# Side-chain replacements in an antibody Fv against ribosomal protein bL33

The starting design is an antibody Fv modelled across the strands and loops of bacterial large ribosomal subunit protein bL33.

Target: MAVSPREKIMLQSTGKTKAGKPTGTFYTTYKNKRNTTDKLNIKKFDPRAWNSETSKCGMHVLFKEKKIPK

Starting design: VH: EVQLVQSGAEVKKPGSSVKVSCKASGGSFRNSQFSWVRQAPGQGLEWMGAIMVIYDATNYAQKFQGRVTITADESTSTAYMELSSLRSEDTAVYYCARELLMEDTGDYWGQGTLVTVSS VL: NFMLTQPHSVSESPGKTVTISCTRSSGSIGDTSVQWYQQRPGSAPTTVIYEDSERPSGVPDRFSGSIDSSSNSASLTISGLKTEDEADYYCQSKDLSYLVDVFGGGTKLTVL

Predicted complex (target, then binder):
């Protein structure tokens, strides 16, 4: 019996621009269905996220799982 | 210097497909988002979709979902937009626009590609 | 999705100041950054404002952008109008719920 395929999910950045607004950065990925009830929160590079320490765009920030929009 | 050069004008028949290219120079291709925006004659700008190259992440406007495919080729520094099942109302100038994601510079635009769909 | 509403056209004399509004229909205009593009006839758009109020290199400081939370709108202000400013102007922002870009309908600026 084939195991159910991985679920396609969206990860949205919590990063902020220099002006303090959401970057809107996101990507889609697949999640193992064995962990189906827990939402992913992972650190990933957001190239739009303002890094005040370097005075440059780009830093690792938390990305949160979201439903894929219809 | 950042430049975007698009492929030449095309004349297509209804029901066919078109694939427009956008060759980028300057800046990091990988750290870019490319958007595709069209403009029908006498009309405003209509967003079609975008790709974030580093993550191969695409978004499409609902209107074009199922008909549009946006891709990027890092080896040639070229973004592509393919629109299938063409209709006469798809006649428009198609623009690529590029955001350099790690720079604070705003968007850059290609020169546009006229696609004419006629029977 | 929300809409961005712009006046269809505006006109003003050289040397004067014009403001083009961009009103968001639902949700807050402050939720994401607003861009403004200038399109001269027969030409591709070019960016005149990004991140609400930032000017790209080469854009004169007589172009300014602002946000008004109370009217849920963005504005592009052009002072010291020149005949070369005659163009179509579009605002743009992101819809974070659908992860898509939204353009305003465009405003034709005539400089008389």
């Amino acid at each position: 019996m084939a195991v159910s395929p991985r679920e396609k999910i969206m990860l949205q950045s919590t990063g902020k621009t220099k002006a303090g607004k959401p970057t809107g950065t996101f990507y889609t990925t697949y999640k193992n269905k064995r962990n189906t009830t827990d939402k992913l929160n992972i650190k990933k590079f957001d190239p739009r996220a303002w890094n005040s320490e370097t005075s440059k765009c780009g830093m690792h920030v938390l990305f949160k799982e979201k439903k894929i929009p219809k | 210097e950042v430049q975007l050069v698009q492929s030449g004008a095309e004349v297509k028949k209804p029901g066919s497909s078109v694939k427009v290219s956008c060759k980028a120079s300057g800046g990091s291709f990988r750290n870019s988002q490319f958007s595709w925006v069209r403009q029908a004659p006498g009309q405003g700008l209509e967003w079609m979709g975008a790709i974030m190259v580093i993550y191969d992440a695409t978004n499409y406007a609902q209107k074009f979902q199922g008909r549009v495919t946006i891709t990027a080729d890092e080896s040639t520094s070229t973004a592509y937009m393919e629109l299938s099942s063409l209709r006469s109302e798809d006649t428009a100038v198609y623009y690529c626009a590029r955001e350099l994601l790690m720079e604070d510079t705003g968007d850059y635009w290609g020169q546009g590609t006229l696609v004419t769909v006629s029977s | 999705n929300f809409m961005l509403t712009q006046p269809h056209s505006v006109s003003e004399s050289p040397g004067k100041t014009v403001t083009i509004s961009c009103t968001r229909s639902s949700g807050s205009i402050g939720d994401t950054s607003v861009q403004w593009y200038q399109q001269r006839p027969g030409s591709a758009p070019t960016t005149v404002i990004y991140e609400d109020s930032e000017r790209p290199s080469g854009v004169p400081d007589r172009f300014s952008g602002s946000i008004d939370s109370s009217s849920n709108s963005a504005s592009l202000t052009i002072s010291g109008l020149k005949t070369e400013d005659e163009a179509d102007y579009y605002c743009q922002s992101k819809d974070l719920s659908y992860l898509v870009d939204v353009f305003g309908g465009g405003t034709k600026l005539t400089v008389l």

All structures and effects here come from comparing predictions, not from measurement. Binder residues are marked HC (heavy chain) or LC (light chain) and numbered sequentially along each chain; unmarked residues are the target's.

CDR-H3 covers Phe45, Pro47 and Arg48, while CDR-H2 lies along Thr25 to Tyr27. The light chain meets the loop from Thr17 to Pro22 and reaches Met10 and Phe26. Each candidate is compared with the baseline, the best design so far.

## HC Glu99Gln + HC Met102Ser + LC Asp31Glu

In CDR-H3, HC Glu99 forms a salt bridge with Arg48, and HC Met102 rests on Phe45 and Pro47. LC Asp31 grazes Pro22. Predicted binding deteriorates, and no reliable pose emerges. Losing the charge pair or the hydrophobic packing could each explain it.

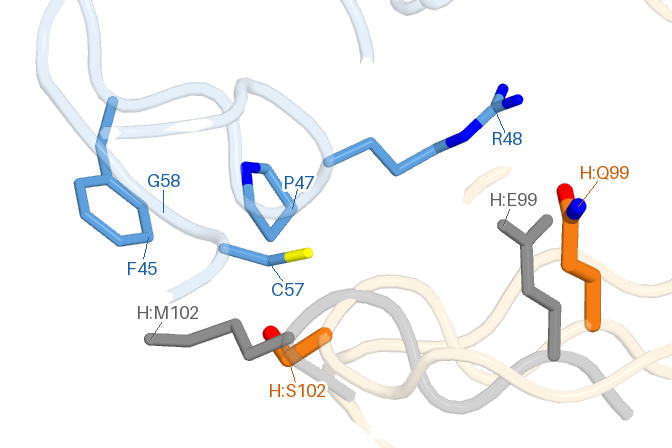
HC Met102Ser and HC Glu99Gln near Phe45, Pro47 and Arg48, with old side chains gray, new ones orange and target residues blue. Dashes in these pictures mark polar contacts in a single prediction; some don't hold up in repeat predictions, and the text doesn't count them.

## LC Ser33Gly

LC Ser33, in CDR-L1, only brushes Thr17 and Lys21. With glycine, the interaction is predicted to be disfavoured. The placement becomes uncertain, and such faint contacts hardly explain the loss; extra loop flexibility might.

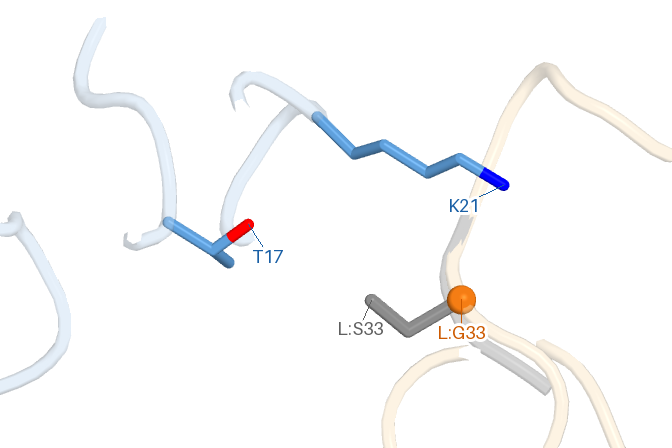
LC Ser33Gly overlaid on the baseline pose, near Thr17 and Lys21.

## HC Tyr55Phe + HC Met102Asn + LC Thr32Tyr

HC Tyr55, in CDR-H2, touches Tyr27 and hydrogen-bonds to the Phe45 backbone. HC Met102 covers Phe45 and Pro47, and the LC Thr32 backbone bonds to Lys21. This candidate is expected to lose affinity. It has no dependable pose, but phenylalanine lacks the bonding hydroxyl and asparagine poorly matches a nonpolar patch, so either may contribute.

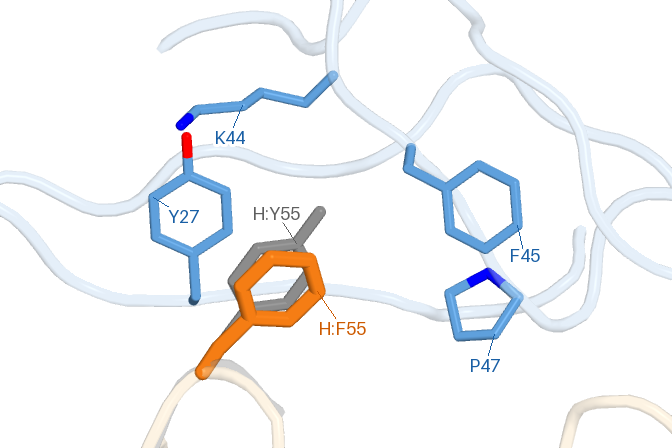
HC Tyr55Phe overlaid on the baseline pose, near Tyr27 and Phe45.

## LC Leu96Phe

LC Leu96, in CDR-L3, leans on Pro22. Predicted binding improves after this replacement. The ring spans Pro22, Thr23 and Gly24, probably because a flat face suits this stretch of small residues. HC Tyr55 also picks up Thr25. This becomes the baseline.

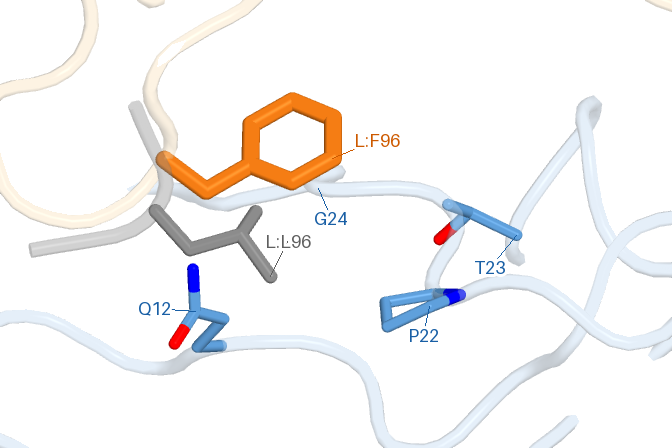
LC Leu96Phe beside Pro22, Thr23 and Gly24.

## HC Tyr55Trp + HC Leu101Ile + LC Gly30Tyr

HC Tyr55 now contacts Thr25, Tyr27 and Lys44 while bonding to Phe45. HC Leu101 sits against Pro47 and Arg48, and LC Gly30 skims Lys21. The modelled interaction is strongly disfavoured, with no trustworthy pose. Added bulk and the missing HC Tyr55 hydroxyl are plausible causes.

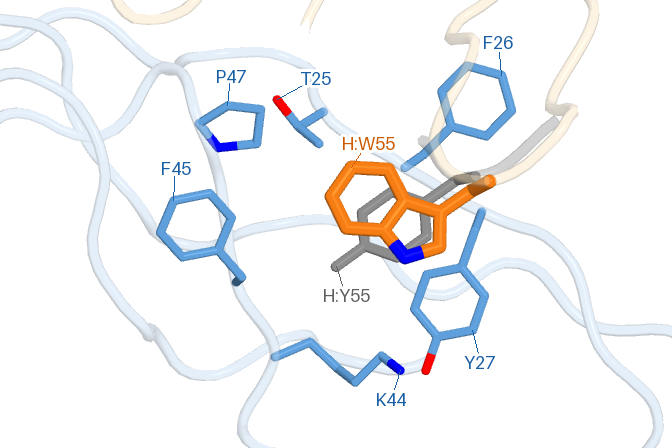
HC Tyr55Trp overlaid on the baseline pose, near Thr25, Tyr27, Lys44 and Phe45.

## HC Tyr55Ala + HC Leu101Ile + HC Met102Phe

HC Tyr55 bridges the strands carrying Tyr27 and Phe45, HC Leu101 meets Pro47 and Arg48, and HC Met102 reaches Phe45, Pro47 and Cys57. Predicted affinity drops sharply, and the pose is unresolved. Alanine would give up both ring and hydrogen bond, though the CDR-H3 changes may share the blame.

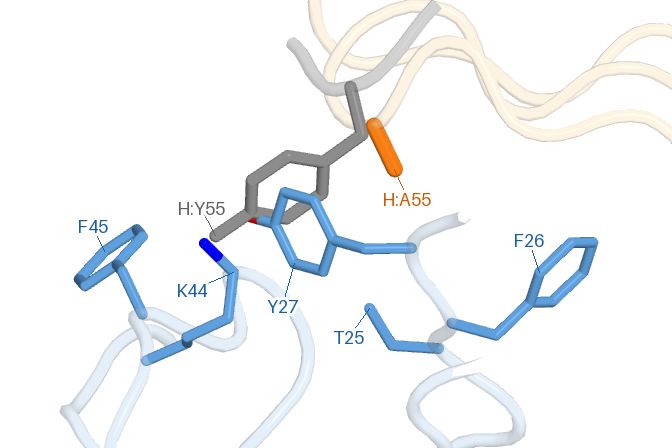
HC Tyr55Ala near Thr25, Tyr27, Lys44 and Phe45.

## LC Phe96Thr

LC Phe96 lies over Pro22 to Gly24. Computed binding deteriorates greatly. Threonine leaves that loop and merely grazes Gln12, suggesting that a short side chain cannot cover the surface.

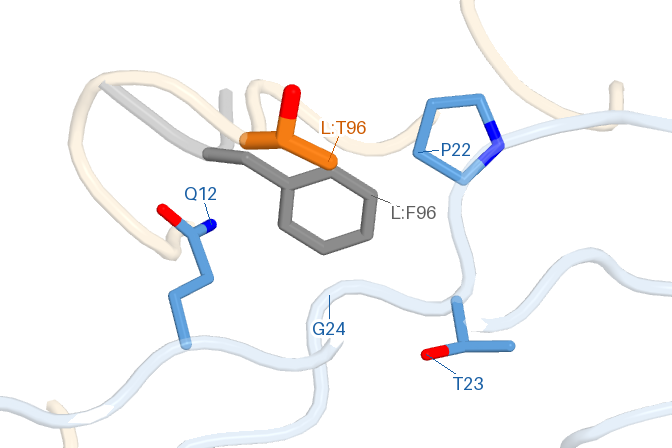
LC Phe96Thr with Gln12 and Pro22 to Gly24.

## HC Met102Ser + LC Phe96Leu + LC Leu99Tyr

HC Met102 contacts Phe45, Pro47 and Cys57, LC Phe96 covers Pro22 to Gly24, and LC Leu99 touches Met10, Phe26 and Pro69. The interaction is predicted to be disfavoured.

The Fv docks differently. HC Ser102 bonds to the Pro69 backbone, LC Leu96 moves to Tyr27 and Lys44, and LC Tyr99 takes over much of the surface HC Tyr55 occupied. These contacts apparently do not repay the loss of the original arrangement.

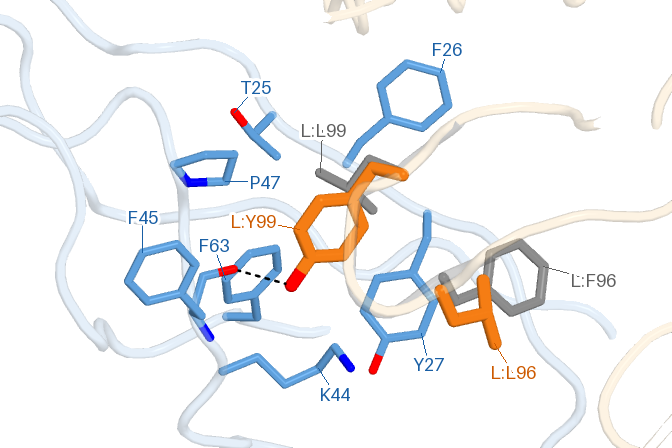
LC Leu99Tyr and LC Phe96Leu near Tyr27, Lys44 and Phe45, with the old binder overlaid on the new pose.

## HC Asn31Tyr

HC Asn31, in CDR-H1, scarcely reaches Pro47. The variant is expected to gain affinity. Tyrosine settles against Phe45 and Pro47, likely burying more of the nonpolar patch that CDR-H3 holds. It joins LC Phe96 in the baseline.

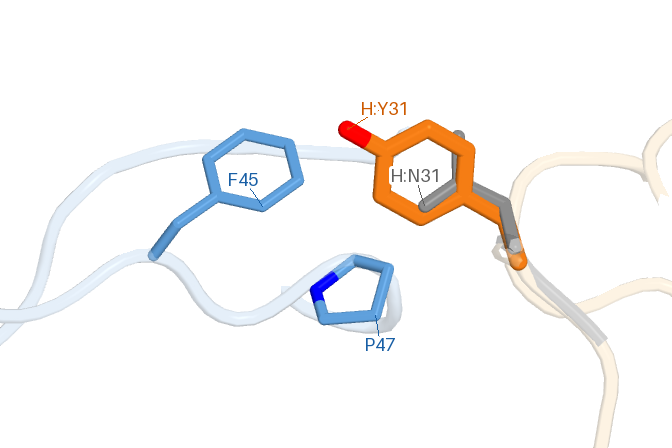
HC Asn31Tyr beside Phe45 and Pro47.

## HC Ala57Val + HC Met102Ser + LC Phe96Leu

HC Ala57 touches Phe26, HC Met102 lies on Phe45, Pro47 and Cys57, and LC Phe96 spans Pro22 to Gly24. Predicted binding deteriorates markedly. HC Val57 adds Tyr27, but HC Ser102 trades its packing for a bond to the Pro47 backbone, LC Leu96 retains only Pro22, and HC Tyr55 loses Thr25. The lost packing probably outweighs the additions.

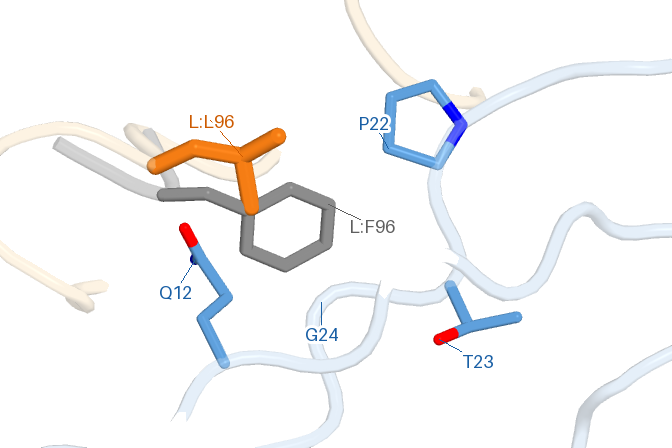
LC Phe96Leu near Pro22, Thr23 and Gly24.

## HC Met52Glu + HC Met102Val + LC Glu51Thr

HC Met52 rests on Thr25, and HC Met102 on Phe45, Pro47 and Cys57. LC Glu51, in CDR-L2, brushes Thr17 and Ala19. The computed interaction is heavily disfavoured. Without a credible pose, a buried charge in CDR-H2 and shortened reach in CDR-H3 are only possibilities.

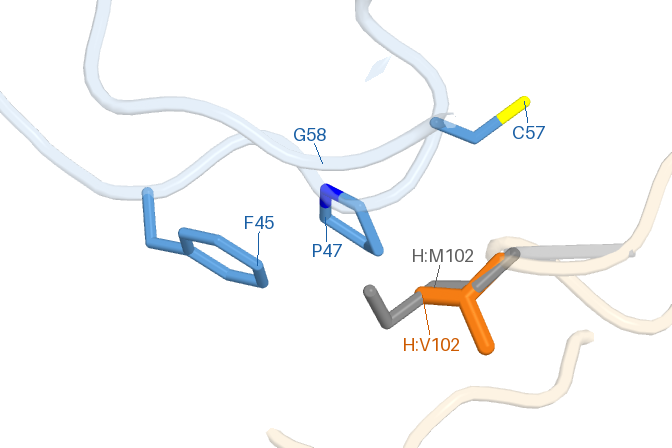
HC Met102Val overlaid on the baseline pose, near Phe45, Pro47 and Cys57.

## HC Met102Leu

Here HC Met102, against Phe45, Pro47 and Cys57, changes alone. The variant is predicted to lose affinity. Leucine keeps Phe45 and Pro47 but misses Cys57, so methionine's length and flexibility seem to matter beyond its hydrophobicity.

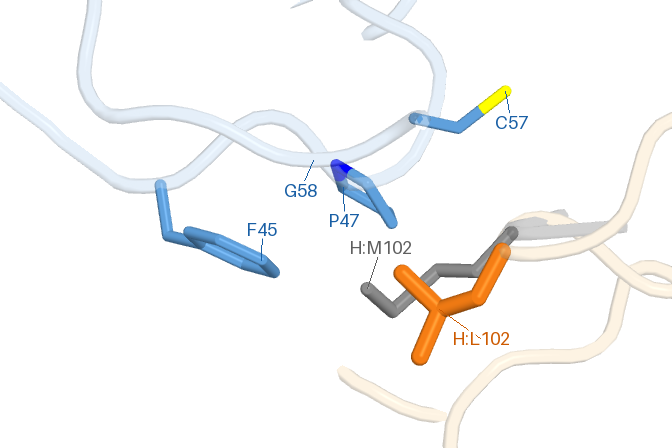
HC Met102Leu with Phe45, Pro47 and Cys57.

## LC Phe96Leu

The ring over Pro22 to Gly24 reverts to leucine, with nothing else altered. Modelled binding deteriorates severely. The pose shifts, taking LC Leu96 to Tyr27, while HC Tyr55 loses Thr25 and LC Leu99 loses Pro69. The ring appears to help keep the whole Fv in register.

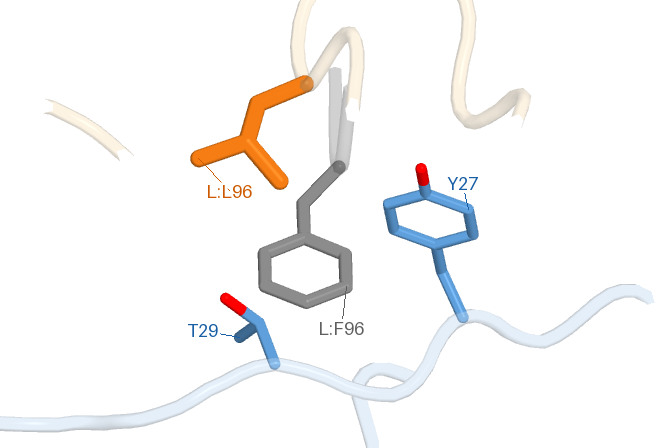
LC Phe96Leu near Tyr27 and Thr29, with the old binder overlaid on the new pose.

## HC Asn59Leu + LC Ser33Trp + LC Leu99Trp

HC Asn59 contacts Phe26, LC Ser33 skims Lys21, and LC Leu99 meets Met10, Phe26 and Pro69. The predicted interaction is essentially unaffected. HC Leu59 keeps Phe26, LC Trp33 reaches Thr17 and Thr23, and LC Trp99 adds Gln12, but HC Tyr55 loses Thr25. Gains and losses may cancel, and the baseline stands.

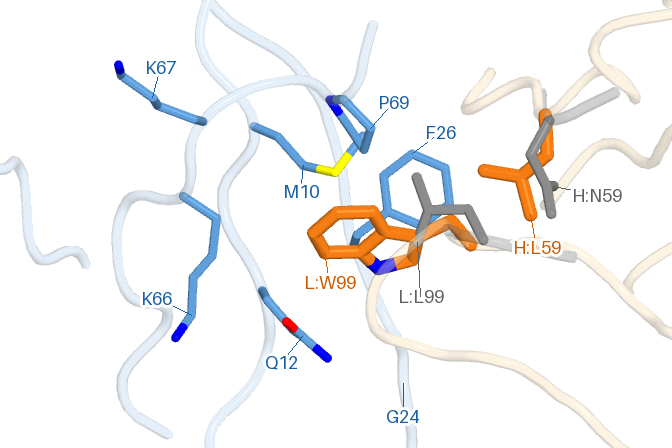
LC Leu99Trp and HC Asn59Leu around Met10, Gln12, Phe26 and Pro69.

## HC Leu101Val

HC Leu101 lies against Pro47 and Arg48. The variant is expected to roughly keep the baseline's affinity. Valine holds the same partners, so a smaller hydrophobe seems sufficient, while HC Met52 swaps Thr25 for Pro47. The replacement is not carried forward.

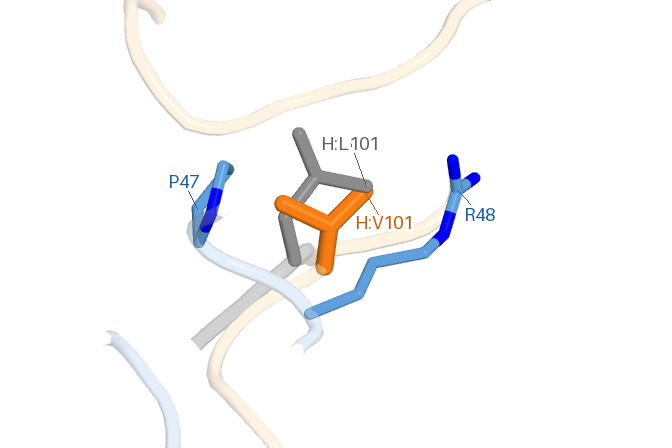
HC Leu101Val beside Pro47 and Arg48.

## LC Phe96Tyr

LC Phe96, on Pro22 to Gly24, acquires a hydroxyl. Predicted binding remains comparable. Tyrosine preserves the packing and adds a bond to the Thr23 backbone, which suggests the ring does most of the work. Phenylalanine stays.

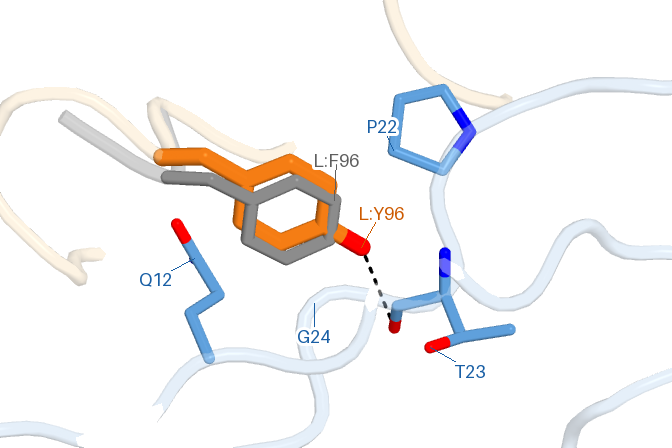
LC Phe96Tyr with Pro22, Thr23 and Gly24.

## HC Leu101Met + HC Asp104Leu + LC Tyr98Met

HC Leu101 touches Pro47 and Arg48, its CDR-H3 neighbour HC Asp104 has no consistent partner, and LC Tyr98 grazes Pro69. The interaction is predicted to be favoured.

HC Met101 keeps the old contacts, HC Leu104 meets Lys18 and Cys57, LC Met98 settles on Pro69, and HC Met52 adds Phe26. Broader nonpolar coverage is the likely reason, though no replacement can be credited alone. All three are kept.

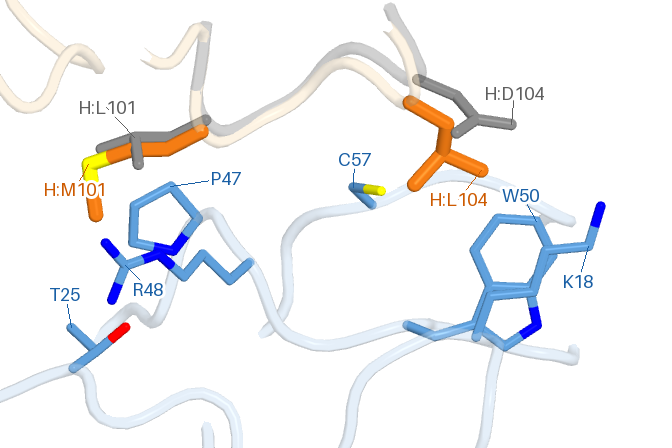
HC Leu101Met and HC Asp104Leu near Lys18, Pro47, Arg48 and Cys57.

## The resulting design and what bL33 wants

The best design carries HC Asn31Tyr + HC Leu101Met + HC Asp104Leu + LC Leu96Phe + LC Tyr98Met. Its interface is confidently modelled, and its predicted binding is far better than the start's.

Final design: VH: EVQLVQSGAEVKKPGSSVKVSCKASGGSFRYSQFSWVRQAPGQGLEWMGAIMVIYDATNYAQKFQGRVTITADESTSTAYMELSSLRSEDTAVYYCARELMMELTGDYWGQGTLVTVSS VL: NFMLTQPHSVSESPGKTVTISCTRSSGSIGDTSVQWYQQRPGSAPTTVIYEDSERPSGVPDRFSGSIDSSSNSASLTISGLKTEDEADYYCQSKDFSMLVDVFGGGTKLTVL

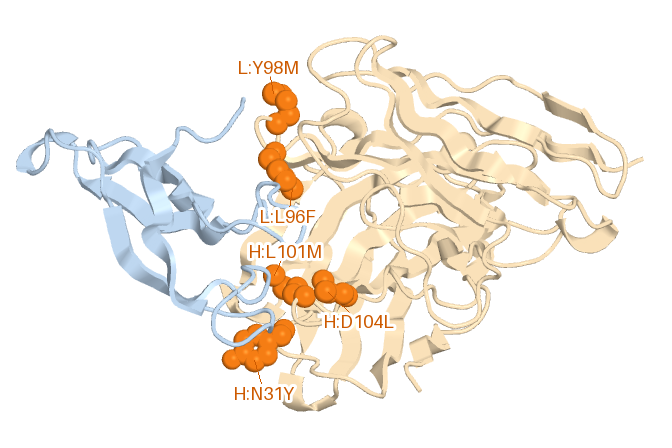
The final complex, with the target pale blue, the binder pale orange and side chains that differ from the start as orange spheres.

The predictions most clearly favour phenylalanine or tyrosine at LC 96 over Pro22 to Gly24, tyrosine at HC 31 on Phe45 and Pro47, and methionine at HC 102 reaching Cys57. HC 101 accepts leucine or valine, and methionine there is favoured as a group with HC Leu104 and LC Met98.

They also favour retaining HC Tyr55 with its backbone hydrogen bond and HC Glu99 opposite Arg48, although both change only alongside other residues. HC Gln33 on Arg48 and LC Asp52 on Lys21 supply further polar contacts but are untested.

The main things to avoid are leucine or threonine at LC 96, shorter side chains at HC 102 and glycine at LC 33.